Designing a minibinder against a DUF4065 domain-containing protein

The target is a DUF4065 domain-containing protein from the Terrabacteria group.

Target sequence: MSKLIGSDYLLLLLYLDNKKPIKGAIRLTKMMFLFNEEIAPLLKKKGLNSDKLPEFFAYNYGPFSKELYDQIEFFRGLGFIKVTDINASEEMGEVDDWQEDAFIDEMTEQSQSHVREDGKYMKYEIATQGIKYVEEEILPLDPDQLSILEIFKKKIISLYPKQILKYVYTKYPKYTTNSLIKDEVMRDD

Starting binder: QEEEEGEEVFEEIAEDFEELLEILKWLLSFFAFPGDDDDDEFEEELEEVMREMVSRFVERVLERLQ

Computed backbone of the complex, before any changes:
């Protein structure tokens, strides 16, 4: 039986929905948090190995994971993931960079490298070696599991980061205990 | 003894279906939050996934009854 580890699902989620990038570090981090809390436990009976699932703790902007950041940097070095500055991209129109600069500082301070990304708003997407890995090593997977994960990614992309955080703070109050922005996230406006 | 093996396979098929259904139930609650962000496209897409899931489940069950 082929068994996927936790970091395989990061790559799979970036691959799904026609490889649409995840815009923003907050969105990426909370997507993986919700995967860990709501989806991963239900997949363990189907052979998900919990090895390399990133651990989360309550921090300044809600749930945070050092391991997730370290995995992204590792995959970046392998050519599995590409991280680019959206402010320097061809993206025209409205950009939702709410709290992104501060969140990237926090990621940098918690990382082993302490190397700060140059931009204030980052885009995360699967890159050439990651595409090859997903297609060769992760697929084929249960088509129902793939469809479910694809819809999950699509919903994450459709939400503003503040909306995602409001959901997370409402459903996971234990992750709000160190939040610097709890009042702003929970405010009705 | 073969009957017991058949029952264990049906139980595995049913457990697989129930686990995926629990994930879908969570997704439905996630889509409804915060309630004002109702998108008929997501609900319709989720219904299509559920229909395909049920179809594959029924197909697997019927294969075991033969």
């Amino acid at each position: 039986m082929s068994k996927l580890i936790g970091s395989d699902y990061l790559l799979l989620l970036l691959y799904l929905d026609n490889k649409k990038p995840i815009k923003g570090a907050i969105r990426l981090t909370k997507m993986m948090f919700l995967f860990n809390e709501e989806i991963a436990p239900l997949l363990k009976k189907k052979g998900l190995n919990s090895d390399k699932l990133p651990e989360f703790f309550a921090y300044n902007y809600g749930p945070f994971s050092k391991e997730l950041y370290d995995q992204i940097e590792f995959f970046r070095g392998l050519g599995f993931i590409k991280v680019t500055d959206i402010n320097a991209s061809e993206e025209m129109g409205e950009v939702d960079d709410w709290q992104e600069d501060a969140f990237i500082d926090e990621m940098t301070e918690q990382s082993q490298s302490h190397v700060r990304e140059d931009g204030k708003y980052m885009k995360y997407e699967i890159a050439t070696q990651g595409i090859k890995y997903v297609e060769e090593e992760i697929l084929p997977l249960d088509p129902d599991q793939l469809s479910i994960l694809e819809i999950f990614k699509k919903k994450i992309i459709s939400l503003y980061p503040k909306q995602i955080l409001k959901y997370v703070y409402t459903k996971y109050p234990k992750y709000t205990t160190n939040s610097l922005i709890k009042d702003e996230v929970m405010r009705d406006d | 003894q073969e009957e017991e093996e058949g029952e264990e396979v049906f139980e595995e098929i049913a457990e697989d279906f129930e686990e995926l259904l629990e994930i879908l139930k969570w997704l439905l609650s996630f889509f409804a939050f915060p309630g004002d962000d109702d998108d008929d496209e997501f609900e319709e897409e989720l219904e299509e996934v559920m229909r395909e899931m049920v179809s594959r489940f029924v197909e697997r069950v019927l294969e075991r009854l033969q």

All structures and binding outcomes here are computed predictions, not measurements.

1. Phe30Val + Phe33Glu + Glu45Ala replaces binder residues that respectively touch the target's Leu34, Lys155, Ile156, Leu159 and Tyr167; its Lys166, Tyr167 and Thr170; and its Ile151 and Lys154. Should predicted affinity rise, fall or hold? It holds, so the starting design remains the reference. The binder shifts, Val30 keeps only the target's Lys155, Glu33 grazes that lysine, and Ala45 cannot form the old salt bridge to Lys154. New contacts elsewhere may compensate.

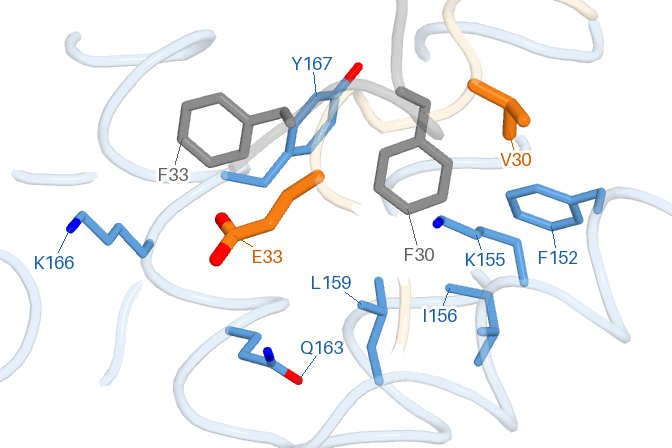
Phe30Val + Phe33Glu near target Lys155, Leu159 and Tyr167, with old side chains gray, new ones orange and target residues blue. Only one of the repeated predictions is pictured each time, with dashes for its possible hydrogen bonds; the text counts only contacts that most of the models share.

2. Suppose someone claims that Leu20Gln + Asp37Ala + Phe42Gln improves predicted binding. Binder Leu20 rests on target Asp144 and Ile148, Asp37 has no steady partner, and Phe42 lies against target Lys154, Lys155 and Ser158. Do you agree? You should disagree, as it is predicted to bind worse. Gln20 hydrogen-bonds to target Asp142, and Gln42 to Ser158 and the Lys154 backbone. Such bonds compete with water and may not repay the loss of hydrophobic side chains.

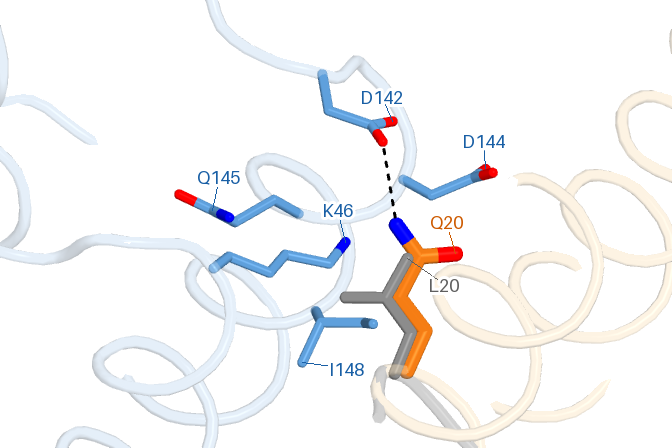
Leu20Gln near target Asp142, Asp144 and Ile148.

3. Would Glu52Val, where the binder only brushes target Asp144, make a better or worse binder in the model? Neither; it stays comparable. Valine also just skims Asp144, suggesting that this position is too peripheral for its charge to matter much.

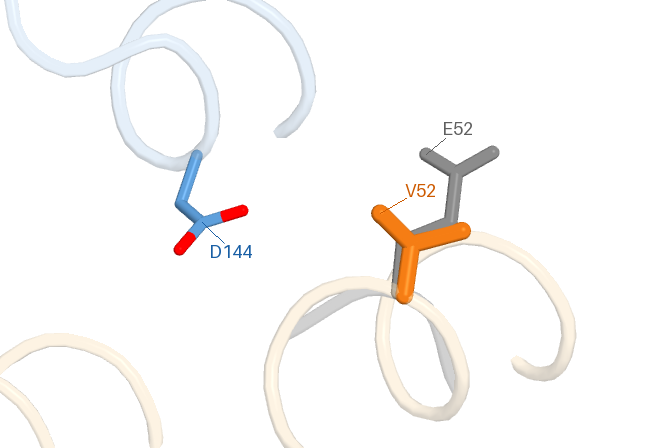
Glu52Val beside target Asp144.

4. How would you classify Pro34Phe + Asp37Glu, at binder positions with no steady target contact? It is predicted to enhance affinity, and becomes the reference. Phe34 reaches target Leu159, Gln163 and Tyr167, while Glu37 finds no lasting partner. An aromatic ring covering more of this largely hydrophobic patch is the likely reason, although the replacements are not tested apart.

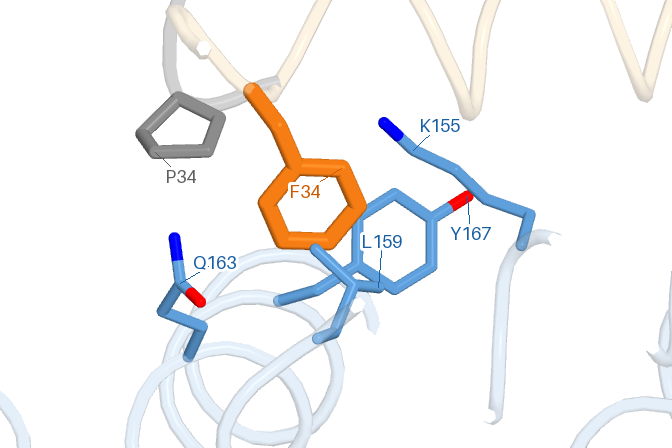
Pro34Phe with target Leu159, Gln163 and Tyr167.

5. Binder Glu15 forms a salt bridge with target Lys46, Leu20 touches target Asp144, Gln145 and Ile148, and Phe30 covers the target patch around Leu34 and Tyr167. Would you agree that Glu15Leu + Leu20Phe + Phe30Met is the better binder? The prediction disagrees: it binds worse. Leu15 and Phe20 have no steady contacts, and Met30 touches only target Phe152 and Tyr167. Any of these losses could contribute, since added hydrophobicity offers little unless it meets the target.

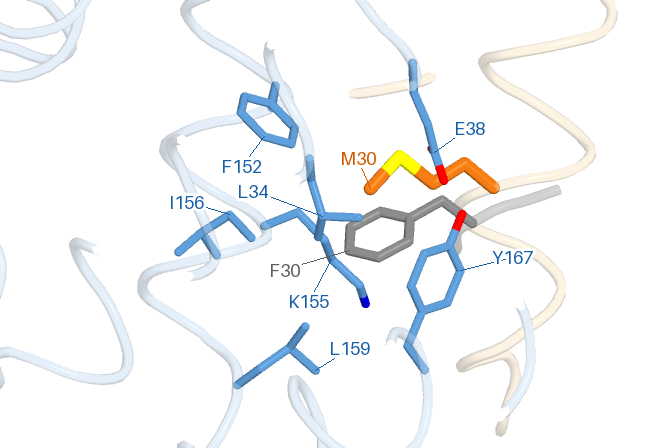
Phe30Met among target Leu34, Phe152 and Tyr167.

6. Does Leu20Asn + Phe31Trp help or hurt, given that binder Leu20 sits by target Ile148 and Phe31 against target Ile151 and Lys155? Neither; predicted binding is similar. Asn20 retains target Gln145 and Ile148 and hydrogen-bonds to Asp142, while Trp31 retains only Lys155. Position 20 apparently accepts an amide, which casts suspicion on Phe42Gln in round 2.

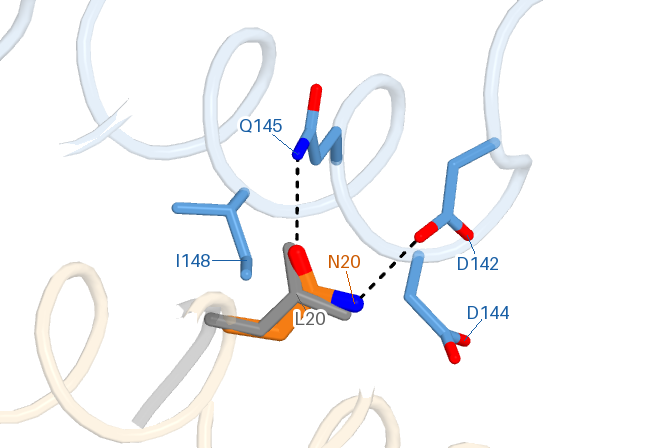
Leu20Asn near target Asp142, Gln145 and Ile148.

7. Binder Glu19 touches target Leu42, Leu43 and Lys46; Phe33 touches target Lys166, Tyr167 and Thr170; and Val49 touches target Ser147 and Ile151. Is Glu19Ala + Phe33Tyr + Val49Leu enhancing, reducing or neutral? It is neutral for predicted affinity. Ala19 meets target Lys45 and Lys46, Tyr33 keeps its ring on Tyr167 and hydrogen-bonds to Thr170, and Leu49 trades Ile151 for Ile148. These look like roughly even exchanges.

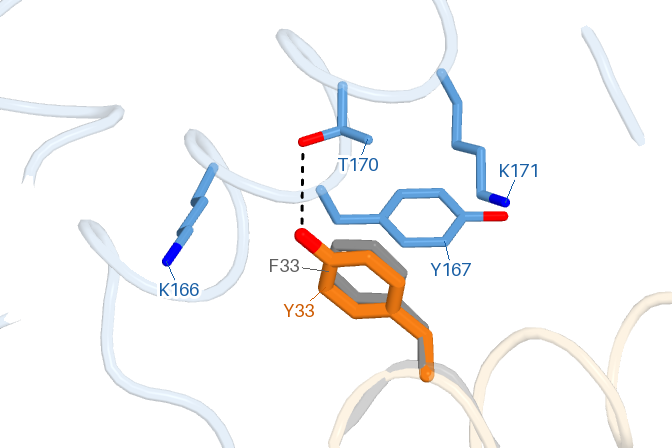
Phe33Tyr beside target Tyr167 and Thr170.

8. Now take Glu12Leu + Glu19Leu + Phe33Leu. Binder Glu12 has no steady partner, Glu19 lies by target Leu42, Leu43 and Lys46, and Phe33 by target Lys166, Tyr167 and Thr170. Would you accept that this improves on the reference? You should not, for it is predicted to bind far worse. Leu12 stays unengaged, Leu19 meets target Lys45 and Lys46, and Leu33 keeps only Tyr167. Positions 19 and 33 have tolerated other replacements, so the contacts do not explain so large a drop.

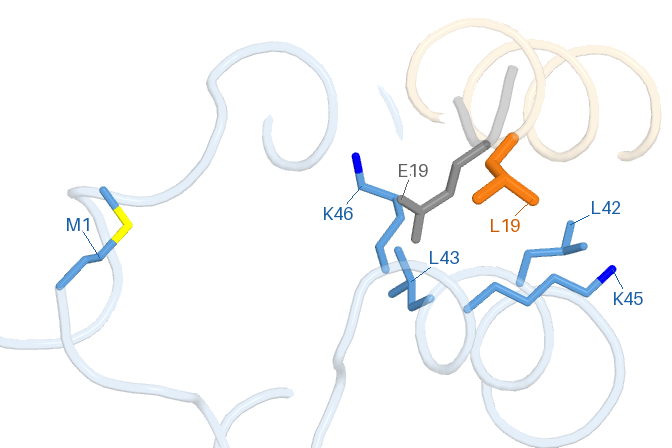
Glu19Leu near target Leu42, Lys45 and Lys46.

9. Binder Glu45 touches target Ile151 and forms a salt bridge with Lys154. Does Glu45Asp make a better or worse binder? A better one in the prediction, and it becomes the reference. Asp45 keeps both partners, while binder Trp26, Phe30 and Phe34 gain target Leu42, Phe152 and Lys155 respectively, and some other contacts lapse. The shorter acid may let the binder settle more favorably, though the direct contacts reveal no cause.

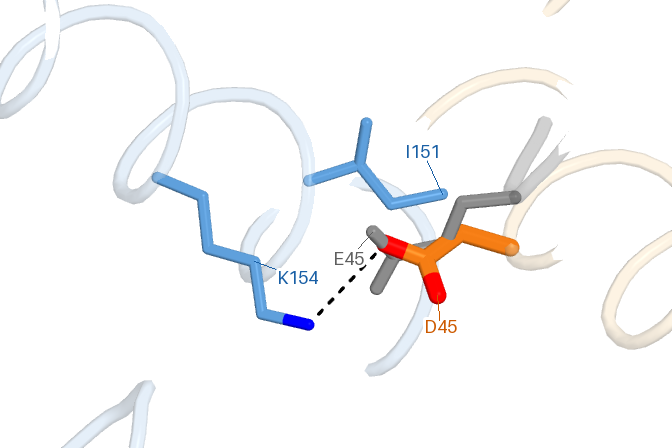
Glu45Asp with target Ile151 and Lys154.

10. Where would you place Ala14Glu + Ser29Asp + Asp36Pro, when only the binder's loop residue Asp36 has a steady partner, through a salt bridge to target Lys155? Among the neutral changes to predicted affinity. None of the new residues holds a contact, but binder Glu37 takes over the bridge to target Lys155, so the acidic loop seems able to cover the loss.

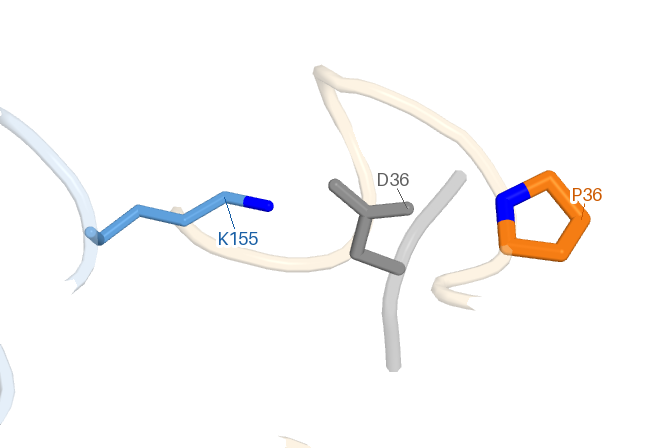
Asp36Pro near target Lys155.

11. Binder Ile23 nestles against target Leu42, Leu43 and Ile148, while Val54 and Arg64 make no steady contact. Do you agree that Ile23Met + Val54Thr + Arg64Leu should bind better? The model agrees, and this becomes the reference. Met23 keeps those partners and adds target Gln145, and binder Val49 gains target Ile148. The longer, flexible methionine plausibly fits this hydrophobic site better, but Thr54 and Leu64, though unengaged, may contribute indirectly.

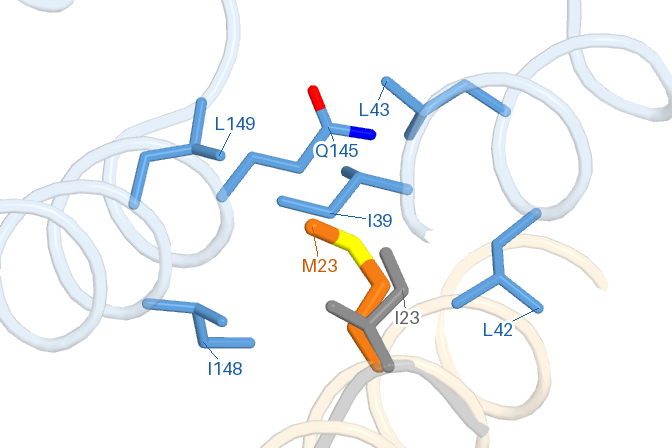
Ile23Met among target Leu42, Leu43, Gln145 and Ile148.

12. Binder Phe42 now rests on target Ile151, and Glu47 has no steady partner. Is Phe42Leu + Glu47Ala better or worse? It is predicted to bind worse. Leu42 meets target Lys154 and Lys155 instead of Ile151, and binder Leu24 and Asp36 lose target Ile148 and Lys155 respectively. The smaller side chain may seat the binder less well.

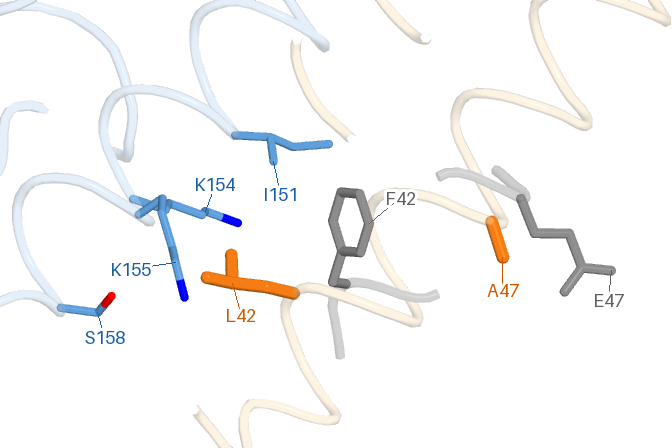
Phe42Leu + Glu47Ala, with target Ile151, Lys154 and Lys155.

13. How would you classify Ala14Glu alone, at a binder position without steady contacts? It is neutral for predicted affinity. Glu14 also stays clear of the target, so its charge presumably just faces solvent.

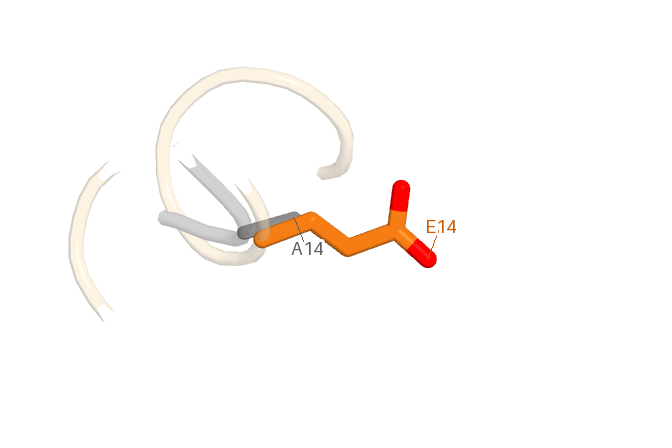
Ala14Glu, with no target residue close enough to draw.

14. Binder Leu27 touches target Ile151 and Phe152, and Phe31 touches target Ile151 and Lys155. Is Leu27Phe + Phe31Asn an improvement, as someone might claim? No, predicted binding is far worse. Phe27 adds target Ile148, while Asn31 hydrogen-bonds to Lys155 but leaves Ile151, and binder Phe30 loses target Phe152. Tryptophan at 31 also left Ile151 without evident harm, so crowding at 27, the loss of a ring at 31, or both seem likelier causes.

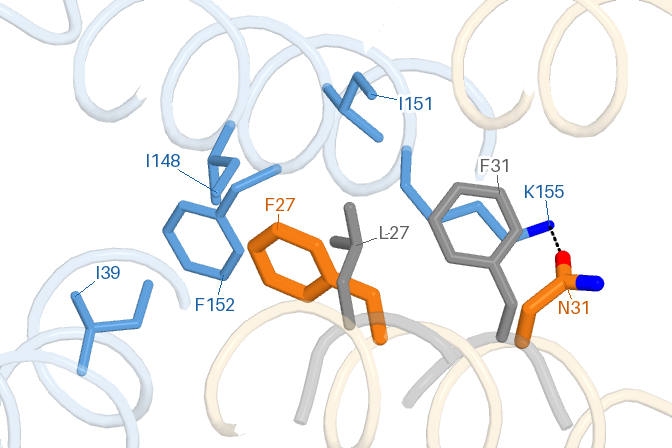
Leu27Phe + Phe31Asn near target Ile148, Ile151, Phe152 and Lys155.

15. What about Phe42Leu alone, which takes the binder's ring away from target Ile151: better or worse? Worse, by prediction. Leu42 again meets target Lys154 and Lys155, and binder Leu24 again loses target Ile148. This replacement is thus enough to give round 12's outcome without Glu47Ala. With glutamine also present in a poorer design, position 42 seems to need a broad hydrophobic ring.

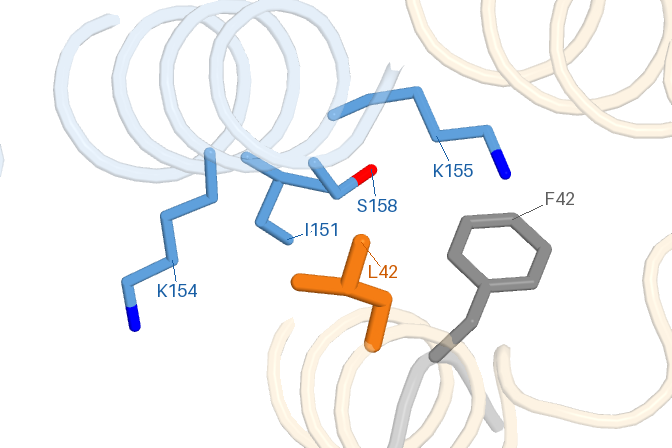
Phe42Leu near target Ile151, Lys154 and Lys155.

16. Does Glu5Thr + Glu43Asn, which removes binder acids lacking steady partners, raise, lower or preserve predicted affinity? It roughly preserves it. Neither new residue engages the target, which probably explains the indifference.

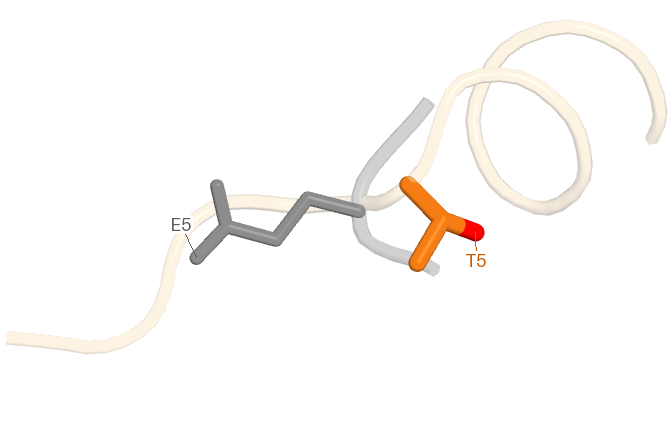
Glu5Thr, with no target residue close enough to draw.

The best design is the reference from round 11, carrying Ile23Met + Pro34Phe + Asp37Glu + Glu45Asp + Val54Thr + Arg64Leu. It has a confidently modelled interface and is predicted to bind far better than the start.

Final binder: QEEEEGEEVFEEIAEDFEELLEMLKWLLSFFAFFGDEDDDEFEEDLEEVMREMTSRFVERVLELLQ

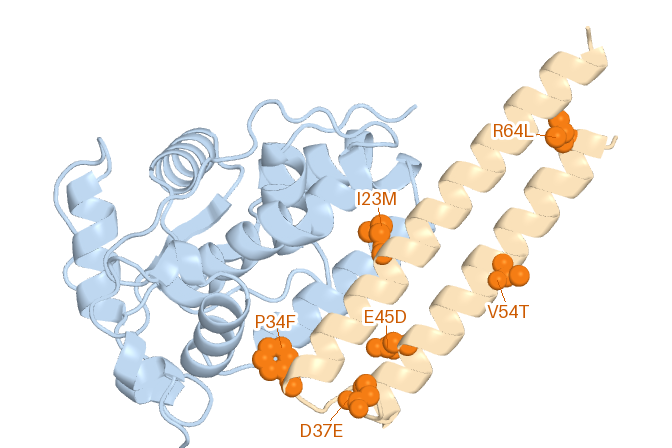
The final complex, with the target pale blue, the binder pale orange and side chains that differ from the start as orange spheres.

What, then, does this target want? The predictions favor a hydrophobic face on the binder's first helix. Met23, Leu24, Trp26 and Leu27 cover target Leu42, Leu43, Ile148, Ile151 and Phe152, with Trp26 also hydrogen-bonding to target Glu38, although binder positions 24 and 26 are never varied. Binder rings at 30, 31, 33 and 34 extend the contact across target Lys155, Leu159 and Tyr167, with some latitude at 30, 31 and 33. On the binder's second helix, the predictions favor phenylalanine at 42 and aspartate at 45, both beside target Ile151.

Charges pair up around this face: binder Asp36 with target Lys155, binder Glu41 and Asp45 with target Lys154, and binder Arg56 with target Asp144. The bridges from 36 and 45 appear dispensable in some combinations.

The predictions argue against shrinking binder Phe42, against pairing a bulkier residue at 27 with a small polar one at 31, and against the leucine-introducing combinations of rounds 5 and 8. They give no reason to trade hydrophobic contact for hydrogen bonds, or to expect much from surface changes at binder positions 5, 14, 43 and 52.